# A nanobody against Actinomyces excisionase

The starting design is a nanobody whose three binding loops rest against a helix and neighbouring loops of its target, the excisionase of Actinomyces. Nothing here is measured: structures and binding effects are all computed predictions.

Target: MSTTFLTIADVAERLQLSAQGVRSLILSGDLPAIQVGARHLWRVPEDAFDAYVERQLASTREMVAAGRGEG

Starting nanobody: EVQLQASGGGLVQAGGSLRLSCAASGRSLEYYDTAWFRQAPGKEREFVTAILWGNGSTSYTDSVKGRFTISRDNAKNTVYLEMNSLKPEDTAVYYCATGNLYPGASVDAESNYAYWGQGTQVTVSS

Structure prediction before any mutation:
């Protein structure tokens, strides 16, 4: 397995969020990340990012399916 | 492509131990949920145990609590099931499966696991 890391800016661009929004996802535990270097810069493994997006899609599909089951 | 290979099954006497392995490719199990299910002859497949991504929270069906332990080795991308104090009732084909559970999803529901291994036979003789 190869691991590629994304910066906060990379994630923010992909998700169309602010940097603060991305930091909130990391700190809430929704988006796994590591801190690197003396300045503790955030780095998000690409696999973790992909898994996060998949979970959000699954949650949305369940919400839509439940709405259709009620209608 | 995601592939799971379950191995380590066999024949063991009651009271014995076995360790099953579920090796994955195409997906990093560290960021996904992994479960073991089993199917005894003539019965529906049932949930045994799961380990969730992240901090590795675990769940076990009542009949295996205290006897079975699930764990994950991220470096080997493999989930293990250590089975101790085995009983004839544990005889089944054991399947590993990986899923990506959204918050609130049922850990024990088969439909929440998209990828499944072939299974490995465990037979416990009395």
């Amino acid at each position: 397995m190869s691991t590629t890391f994304l910066t906060i800016a990379d994630v923010a661009e992909r998700l169309q969020l602010s940097a603060q929004g991305v930091r909130s996802l990391i700190l809430s535990g929704d988006l796994p990340a590591i801190q690197v270097g003396a300045r503790h810069l955030w780095r998000v493994p690409e696999d973790a990012f992909d898994a996060y997006v998949e979970r959000q899609l699954a949650s949305t599909r369940e919400m839509v399916a439940a709405g259709r089951g009620e209608g | 492509e995601v592939q799971l290979q379950a191995s380590g099954g066999g024949l063991v006497q009651a009271g014995g131990s076995l360790r099953l392995s579920c090796a994955a490719s195409g997906r990093s199990l560290e960021y996904y949920d992994t479960a073991w299910f089993r199917q005894a002859p003539g019965k529906e497949r049932e949930f045994v145990t799961a380990i969730l991504w992240g901090n590795g929270s675990t769940s076990y069906t009542d009949s295996v609590k205290g006897r079975f332990t699930i764990s994950r080795d991220n470096a080997k991308n493999t989930v293990y099931l250590e089975m101790n104090s085995l009983k004839p009732e544990d005889t089944a084909v054991y399947y590993c499966a990986t899923g990506n559970l959204y918050p609130g999803a049922s850990v024990d529901a088969e439909s929440n696991y998209a990828y499944w291994g072939q299974g490995t036979q465990v037979t416990v003789s009395s």

Numbering runs sequentially along each chain, not by an antibody scheme. In the nanobody's CDR1, Arg27 and Tyr32 engage target Glu54, while Tyr31 lies where the helix begins. Trp53 of CDR2 touches target Asp30, Pro32 and Arg55. In CDR3, Asn100 faces the middle of the helix and Tyr102 lies farther along. Each variant is made from the incumbent, the best design so far, and judged against it.

## The middle of the helix and its flanks

Q: Binder Gly26 has no steady contact, while Asn100 hydrogen-bonds to target Glu54, Arg55 and the Ala51 backbone. Does Gly26→Lys with Asn100→Glu gain affinity?

A: No, predicted affinity falls sharply, and no reliable pose emerges. Repulsion from target Glu54 is plausible, though neither replacement is tested alone.

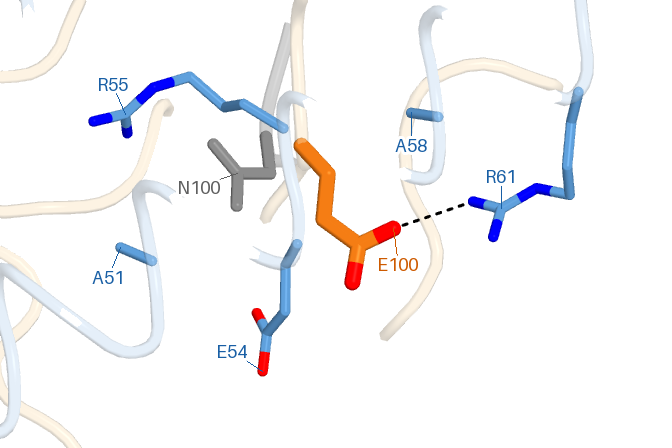
Asn100→Glu near target Ala51, Glu54 and Arg55, with the old side chain gray, the new one orange and target residues blue. Here and below, any dashes link polar atoms that lie close in one sampled model; the description keeps to bonds found in a majority of the models.

Q: Binder Arg27 forms a salt bridge with target Glu54, and Ser28 grazes target Met1 and Asp47. Is Arg27→Met with Ser28→Tyr tighter or looser than the incumbent?

A: Far looser, by prediction, with uncertain placement. Losing the bridge may matter, as may tyrosine's bulk.

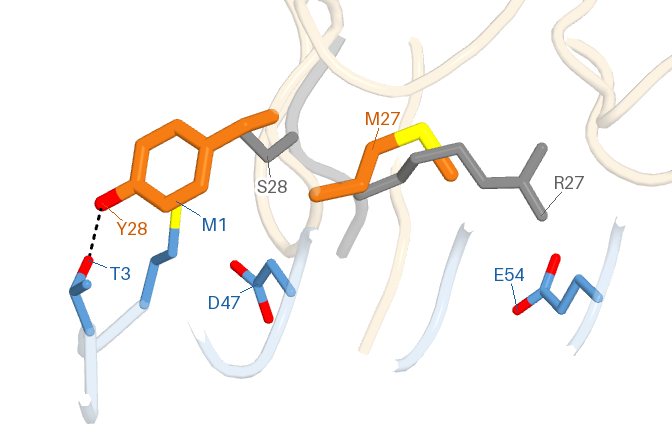
Arg27→Met and Ser28→Tyr near target Met1, Asp47 and Glu54.

Q: Binder Asn100 hydrogen-bonds to the helix, while Ala114 makes no lasting contact. Frankly, is Asn100→Pro with Ala114→Ser bad news for binding?

A: No, good news: predicted binding rises, and this variant becomes the incumbent. Pro100 rests against target Glu54 and Arg55, while Ser114 stays off the interface. A compact nonpolar residue may suit the carbon stems of those charged side chains.

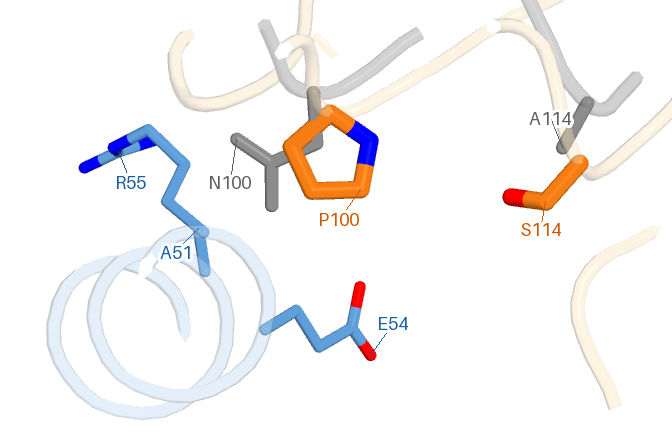
Asn100→Pro and Ala114→Ser, with target Ala51, Glu54 and Arg55.

## The aromatic contacts and their neighbours

Q: Binder Trp53 now leans on target Pro32 and Arg55, and Leu101 brushes that arginine. Is Trp53→Ile with Leu101→Tyr neutral for binding?

A: No, it is predicted to be very detrimental, and no pose is dependable. Isoleucine may be a poor substitute for a broad ring against proline and arginine.

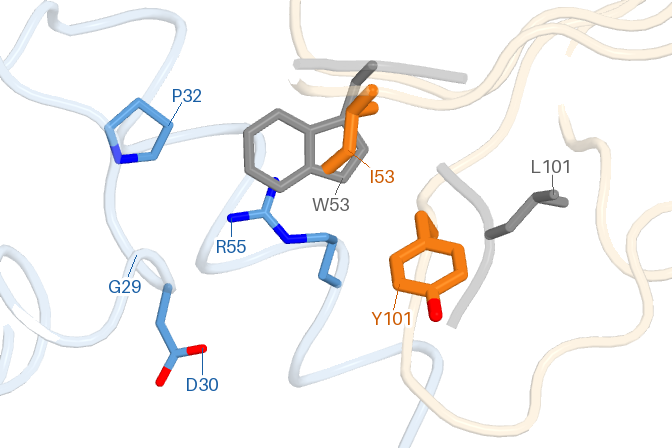
Trp53→Ile and Leu101→Tyr near target Asp30, Pro32 and Arg55.

Q: Binder Tyr32 covers target Ala51 and Glu54, and binder Tyr102 covers target Ala58, Ser59 and Glu62, each hydrogen-bonding to its glutamate. Does Tyr32→Thr with Tyr102→Arg improve affinity?

A: No, computed affinity drops steeply. The new contacts are unclear, but removing both rings probably costs packing along the helix.

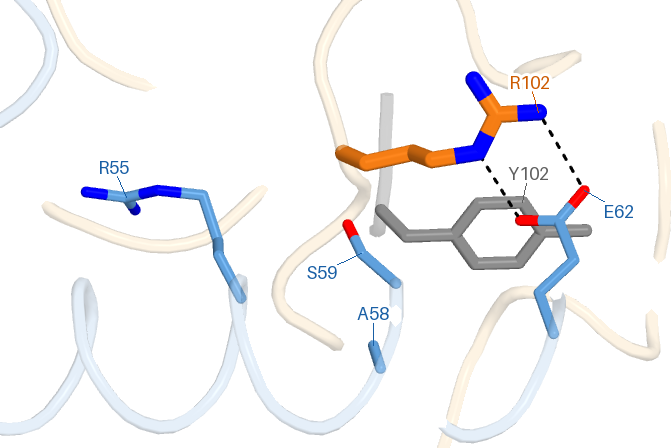
Tyr102→Arg beside target Ala58, Ser59 and Glu62.

Q: Starting from those same helix-bound tyrosines, does Tyr32→Glu with Tyr102→Ala bind more tightly or more loosely?

A: Much more loosely, in the model. Binder Glu32 sits near target Glu54, where like charges probably repel, and binder Ala102 reaches only target Ala58.

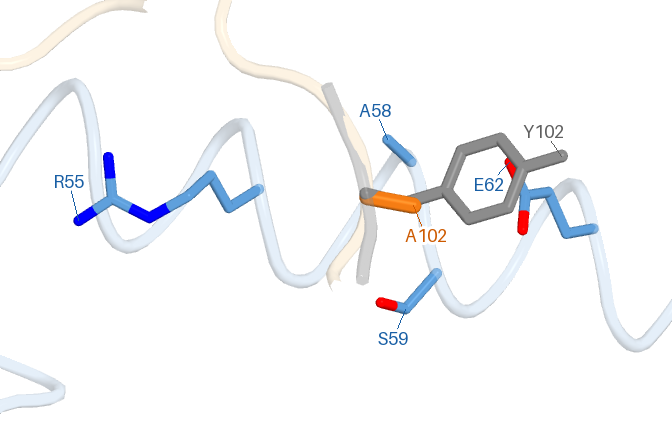
Tyr102→Ala beside target Ala58, Ser59 and Glu62.

Q: Binder Trp53 meets target Pro32 and Arg55, and binder Pro100 meets target Glu54 and Arg55. Does Trp53→Ser with Pro100→Leu spell trouble?

A: Yes, predicted binding suffers badly, with no convincing pose. Serine gives up the ring's surface, and leucine may crowd the helix.

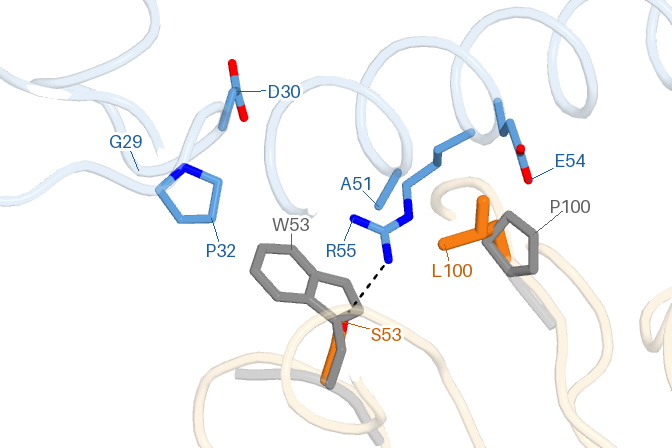
Trp53→Ser and Pro100→Leu near target Pro32, Glu54 and Arg55.

Q: Binder Tyr31 nestles among target Pro32, Pro45, Asp47 and Ala48, its backbone hydrogen-bonding to target Arg55, which binder Pro100 also touches. Is Tyr31→Phe with Pro100→Arg a neutral change?

A: No, modelled binding is far weaker and the placement unsure. The new arginine may be repelled by target Arg55, so the missing hydroxyl cannot be singled out.

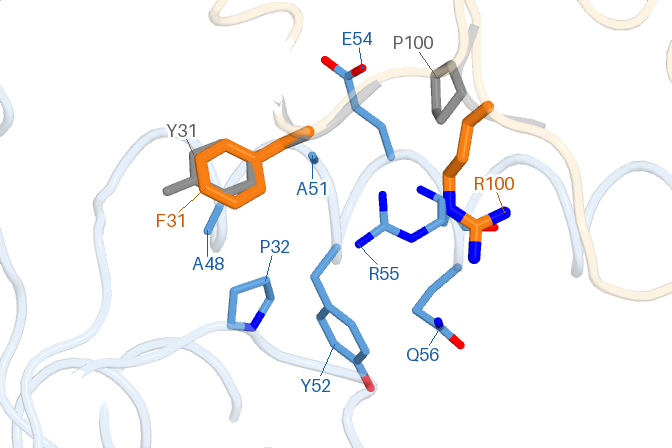
Tyr31→Phe and Pro100→Arg, laid onto the earlier design's pose, near target Pro32, Ala48, Glu54 and Arg55.

Q: Return to binder Tyr32 and Tyr102, bonded to target Glu54 and Glu62. Does Tyr32→Ser with Tyr102→Ala raise affinity?

A: No, expected affinity is much lower. Binder Ser32 has no stable contact, while Ala102 still touches target Ala58, Ser59 and Glu62, without the hydrogen bond. Short side chains seem to offer too little reach and surface.

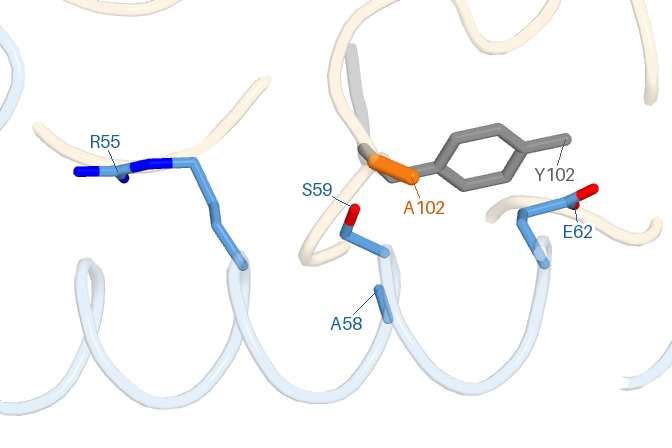
Tyr102→Ala with target Arg55, Ala58, Ser59 and Glu62.

Q: At those same two helix contacts, is Tyr32→Phe with Tyr102→Leu tighter or looser?

A: Far looser, the prediction says, with no trustworthy pose. Both replacements offer nonpolar bulk but lack hydroxyls, suggesting that hydrogen bonding or ring shape matters.

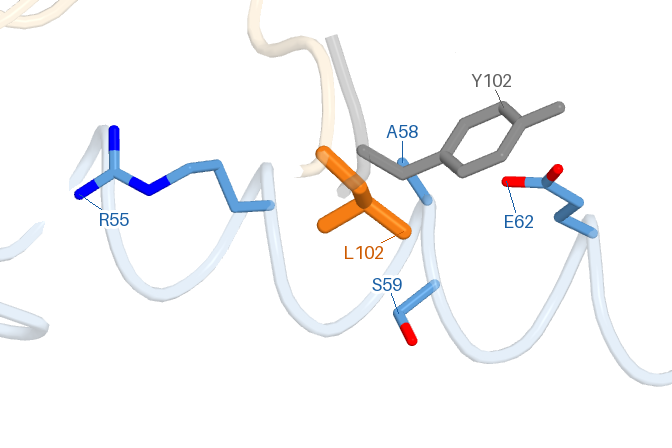
Tyr102→Leu beside target Ala58, Ser59 and Glu62.

Q: Binder Tyr31 sits by target Pro32 and Pro45, and binder Leu101 skims target Arg55. Honestly, is Tyr31→Ala with Leu101→Ile bad news?

A: Yes, computed binding suffers greatly, and the pose is uncertain. The lost ring is the likelier cause, since the leucine touches so little.

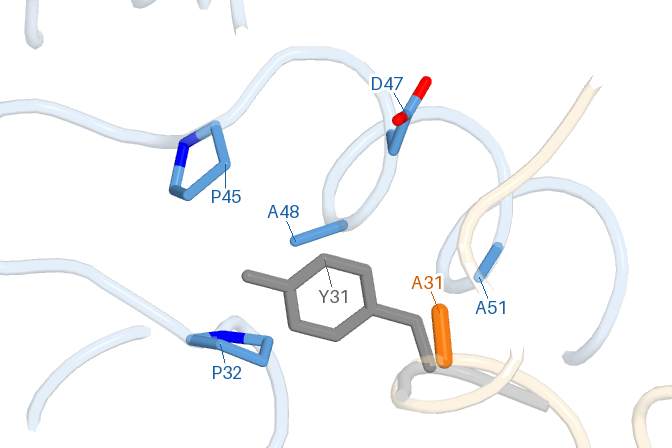
Tyr31→Ala, laid onto the earlier design's pose, near target Pro32, Pro45, Asp47 and Ala48.

## Along the helix from target Asp47 to Arg55

Q: Binder Leu52 has no steady target contact, while Pro100 lies against target Glu54 and Arg55. Is Leu52→Gly with Pro100→Ala neutral?

A: No, it is predicted to be beneficial, and this variant, still carrying Ser114, becomes the incumbent. Ala100 keeps proline's partners, and Gly52 remains out of contact. The contacts do not explain the gain, though either replacement might let a loop settle more easily.

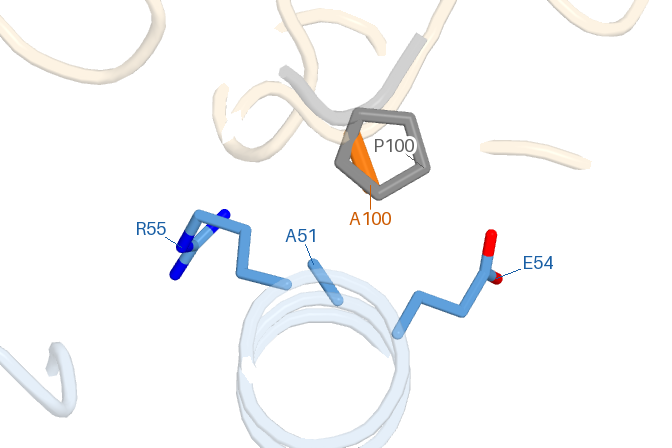
Pro100→Ala near target Ala51, Glu54 and Arg55.

Q: Binder Arg27 and Tyr32 both hold target Glu54, by salt bridge and hydrogen bond respectively. Does Arg27→Lys with Tyr32→Leu gain affinity?

A: No, it reduces predicted affinity. Lys27 pairs with target Asp50 instead, Leu32 only grazes target Ala51, and binder Ser28 gains a backbone hydrogen bond to target Asp47. These apparently fail to make up for releasing the glutamate.

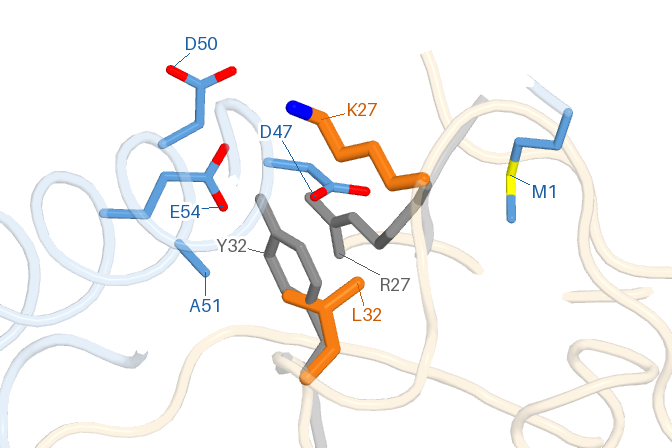
Arg27→Lys and Tyr32→Leu near target Asp50, Ala51 and Glu54.

Q: Binder Arg27 pairs with target Glu54, and the incumbent's Ser28 touches and hydrogen-bonds to target Asp47. Is Arg27→Asn with Ser28→Arg tighter or looser?

A: Looser, as modelled. Asn27 finds no steady partner, and Arg28 lies against target Met1 and Asp47 without a salt bridge. The lost polar bonds probably account for the decline.

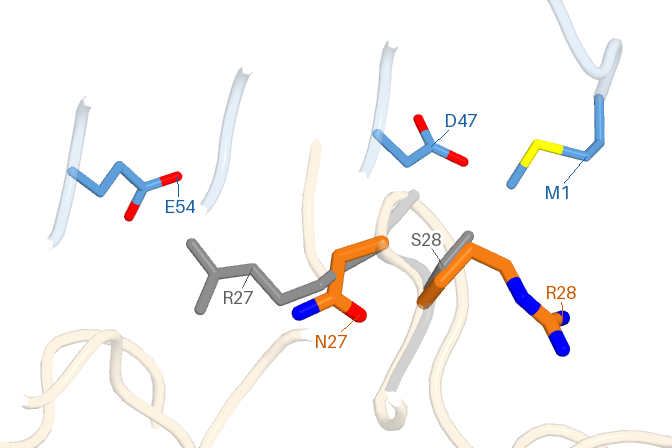
Arg27→Asn and Ser28→Arg near target Met1, Asp47 and Glu54.

Q: Binder Tyr31 covers the start of the helix, and Ala100 touches target Glu54 and Arg55. Does Tyr31→Val with Ala100→Asp hurt binding?

A: Yes, predicted binding suffers severely, leaving no clear pose. Valine may be too short, and aspartate may repel target Glu54.

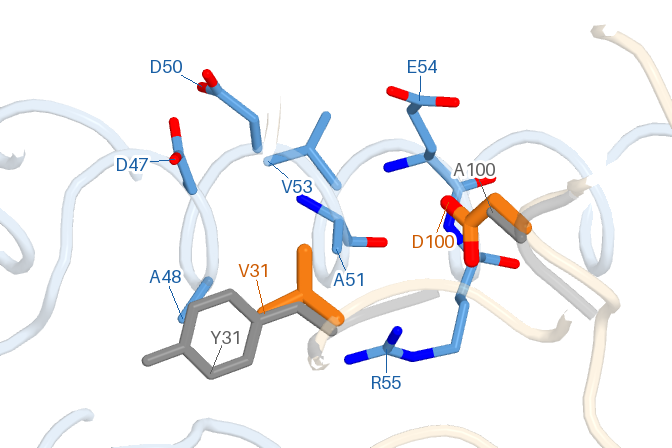
Tyr31→Val and Ala100→Asp, laid onto the earlier design's pose, near target Asp47, Ala48, Glu54 and Arg55.

Q: Binder Ser28 bonds to target Asp47, and binder Leu101 just reaches target Arg55. Is Ser28→Ile with Leu101→Phe neutral?

A: No, it is detrimental in the prediction. Ile28 contacts target Met1 and Asp47, while Phe101 only brushes target Arg55 and Ala58. The added bulk seems not to repay the lost hydrogen bond.

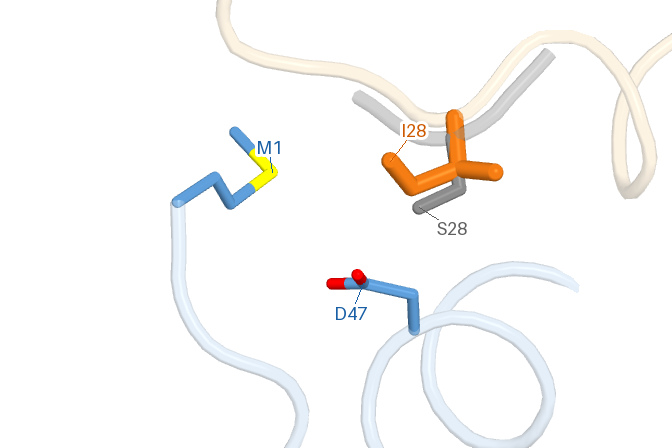
Ser28→Ile beside target Met1 and Asp47.

Q: Binder Tyr31 and Tyr32 lie against a surface that includes target Asp47 and Glu54. Does Tyr31→Arg with Tyr32→Arg increase affinity?

A: No, computed affinity falls heavily, with no secure placement. Opposite charge apparently cannot stand in for the fit of these rings.

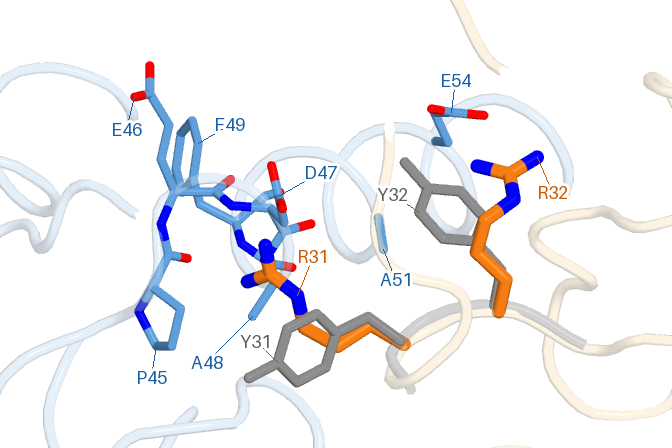
Tyr31→Arg and Tyr32→Arg, laid onto the earlier design's pose, near target Pro45, Asp47, Ala51 and Glu54.

## The whole interface

The best design carries Leu52→Gly, Asn100→Ala (by way of proline) and Ala114→Ser. It is predicted to bind far better than the start, and its modelled interface is moderately confident.

Final nanobody: EVQLQASGGGLVQAGGSLRLSCAASGRSLEYYDTAWFRQAPGKEREFVTAIGWGNGSTSYTDSVKGRFTISRDNAKNTVYLEMNSLKPEDTAVYYCATGALYPGASVDAESNYSYWGQGTQVTVSS

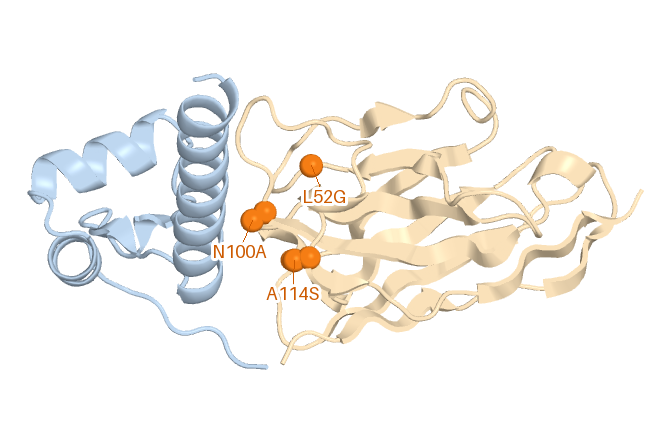
The final complex, with the target pale blue, the binder pale orange and side chains that differ from the start as orange spheres.

The predictions favor a small nonpolar residue at binder position 100, against target Glu54 and Arg55. Around it they favor aromatics: Tyr31 by target Pro32 and Pro45, Tyr32 bonded to target Glu54, Trp53 on target Pro32 and Arg55, and Tyr102 along target Ala58, Ser59 and Glu62. At the acidic edge they favor Arg27 for its salt bridge to target Glu54, and Ser28 for its hydrogen bond to target Asp47.

They disfavor charge or bulk at binder position 100, removal of the rings, and trading those polar bonds for size. Because the replacements come in pairs, each preference at a single position remains an inference.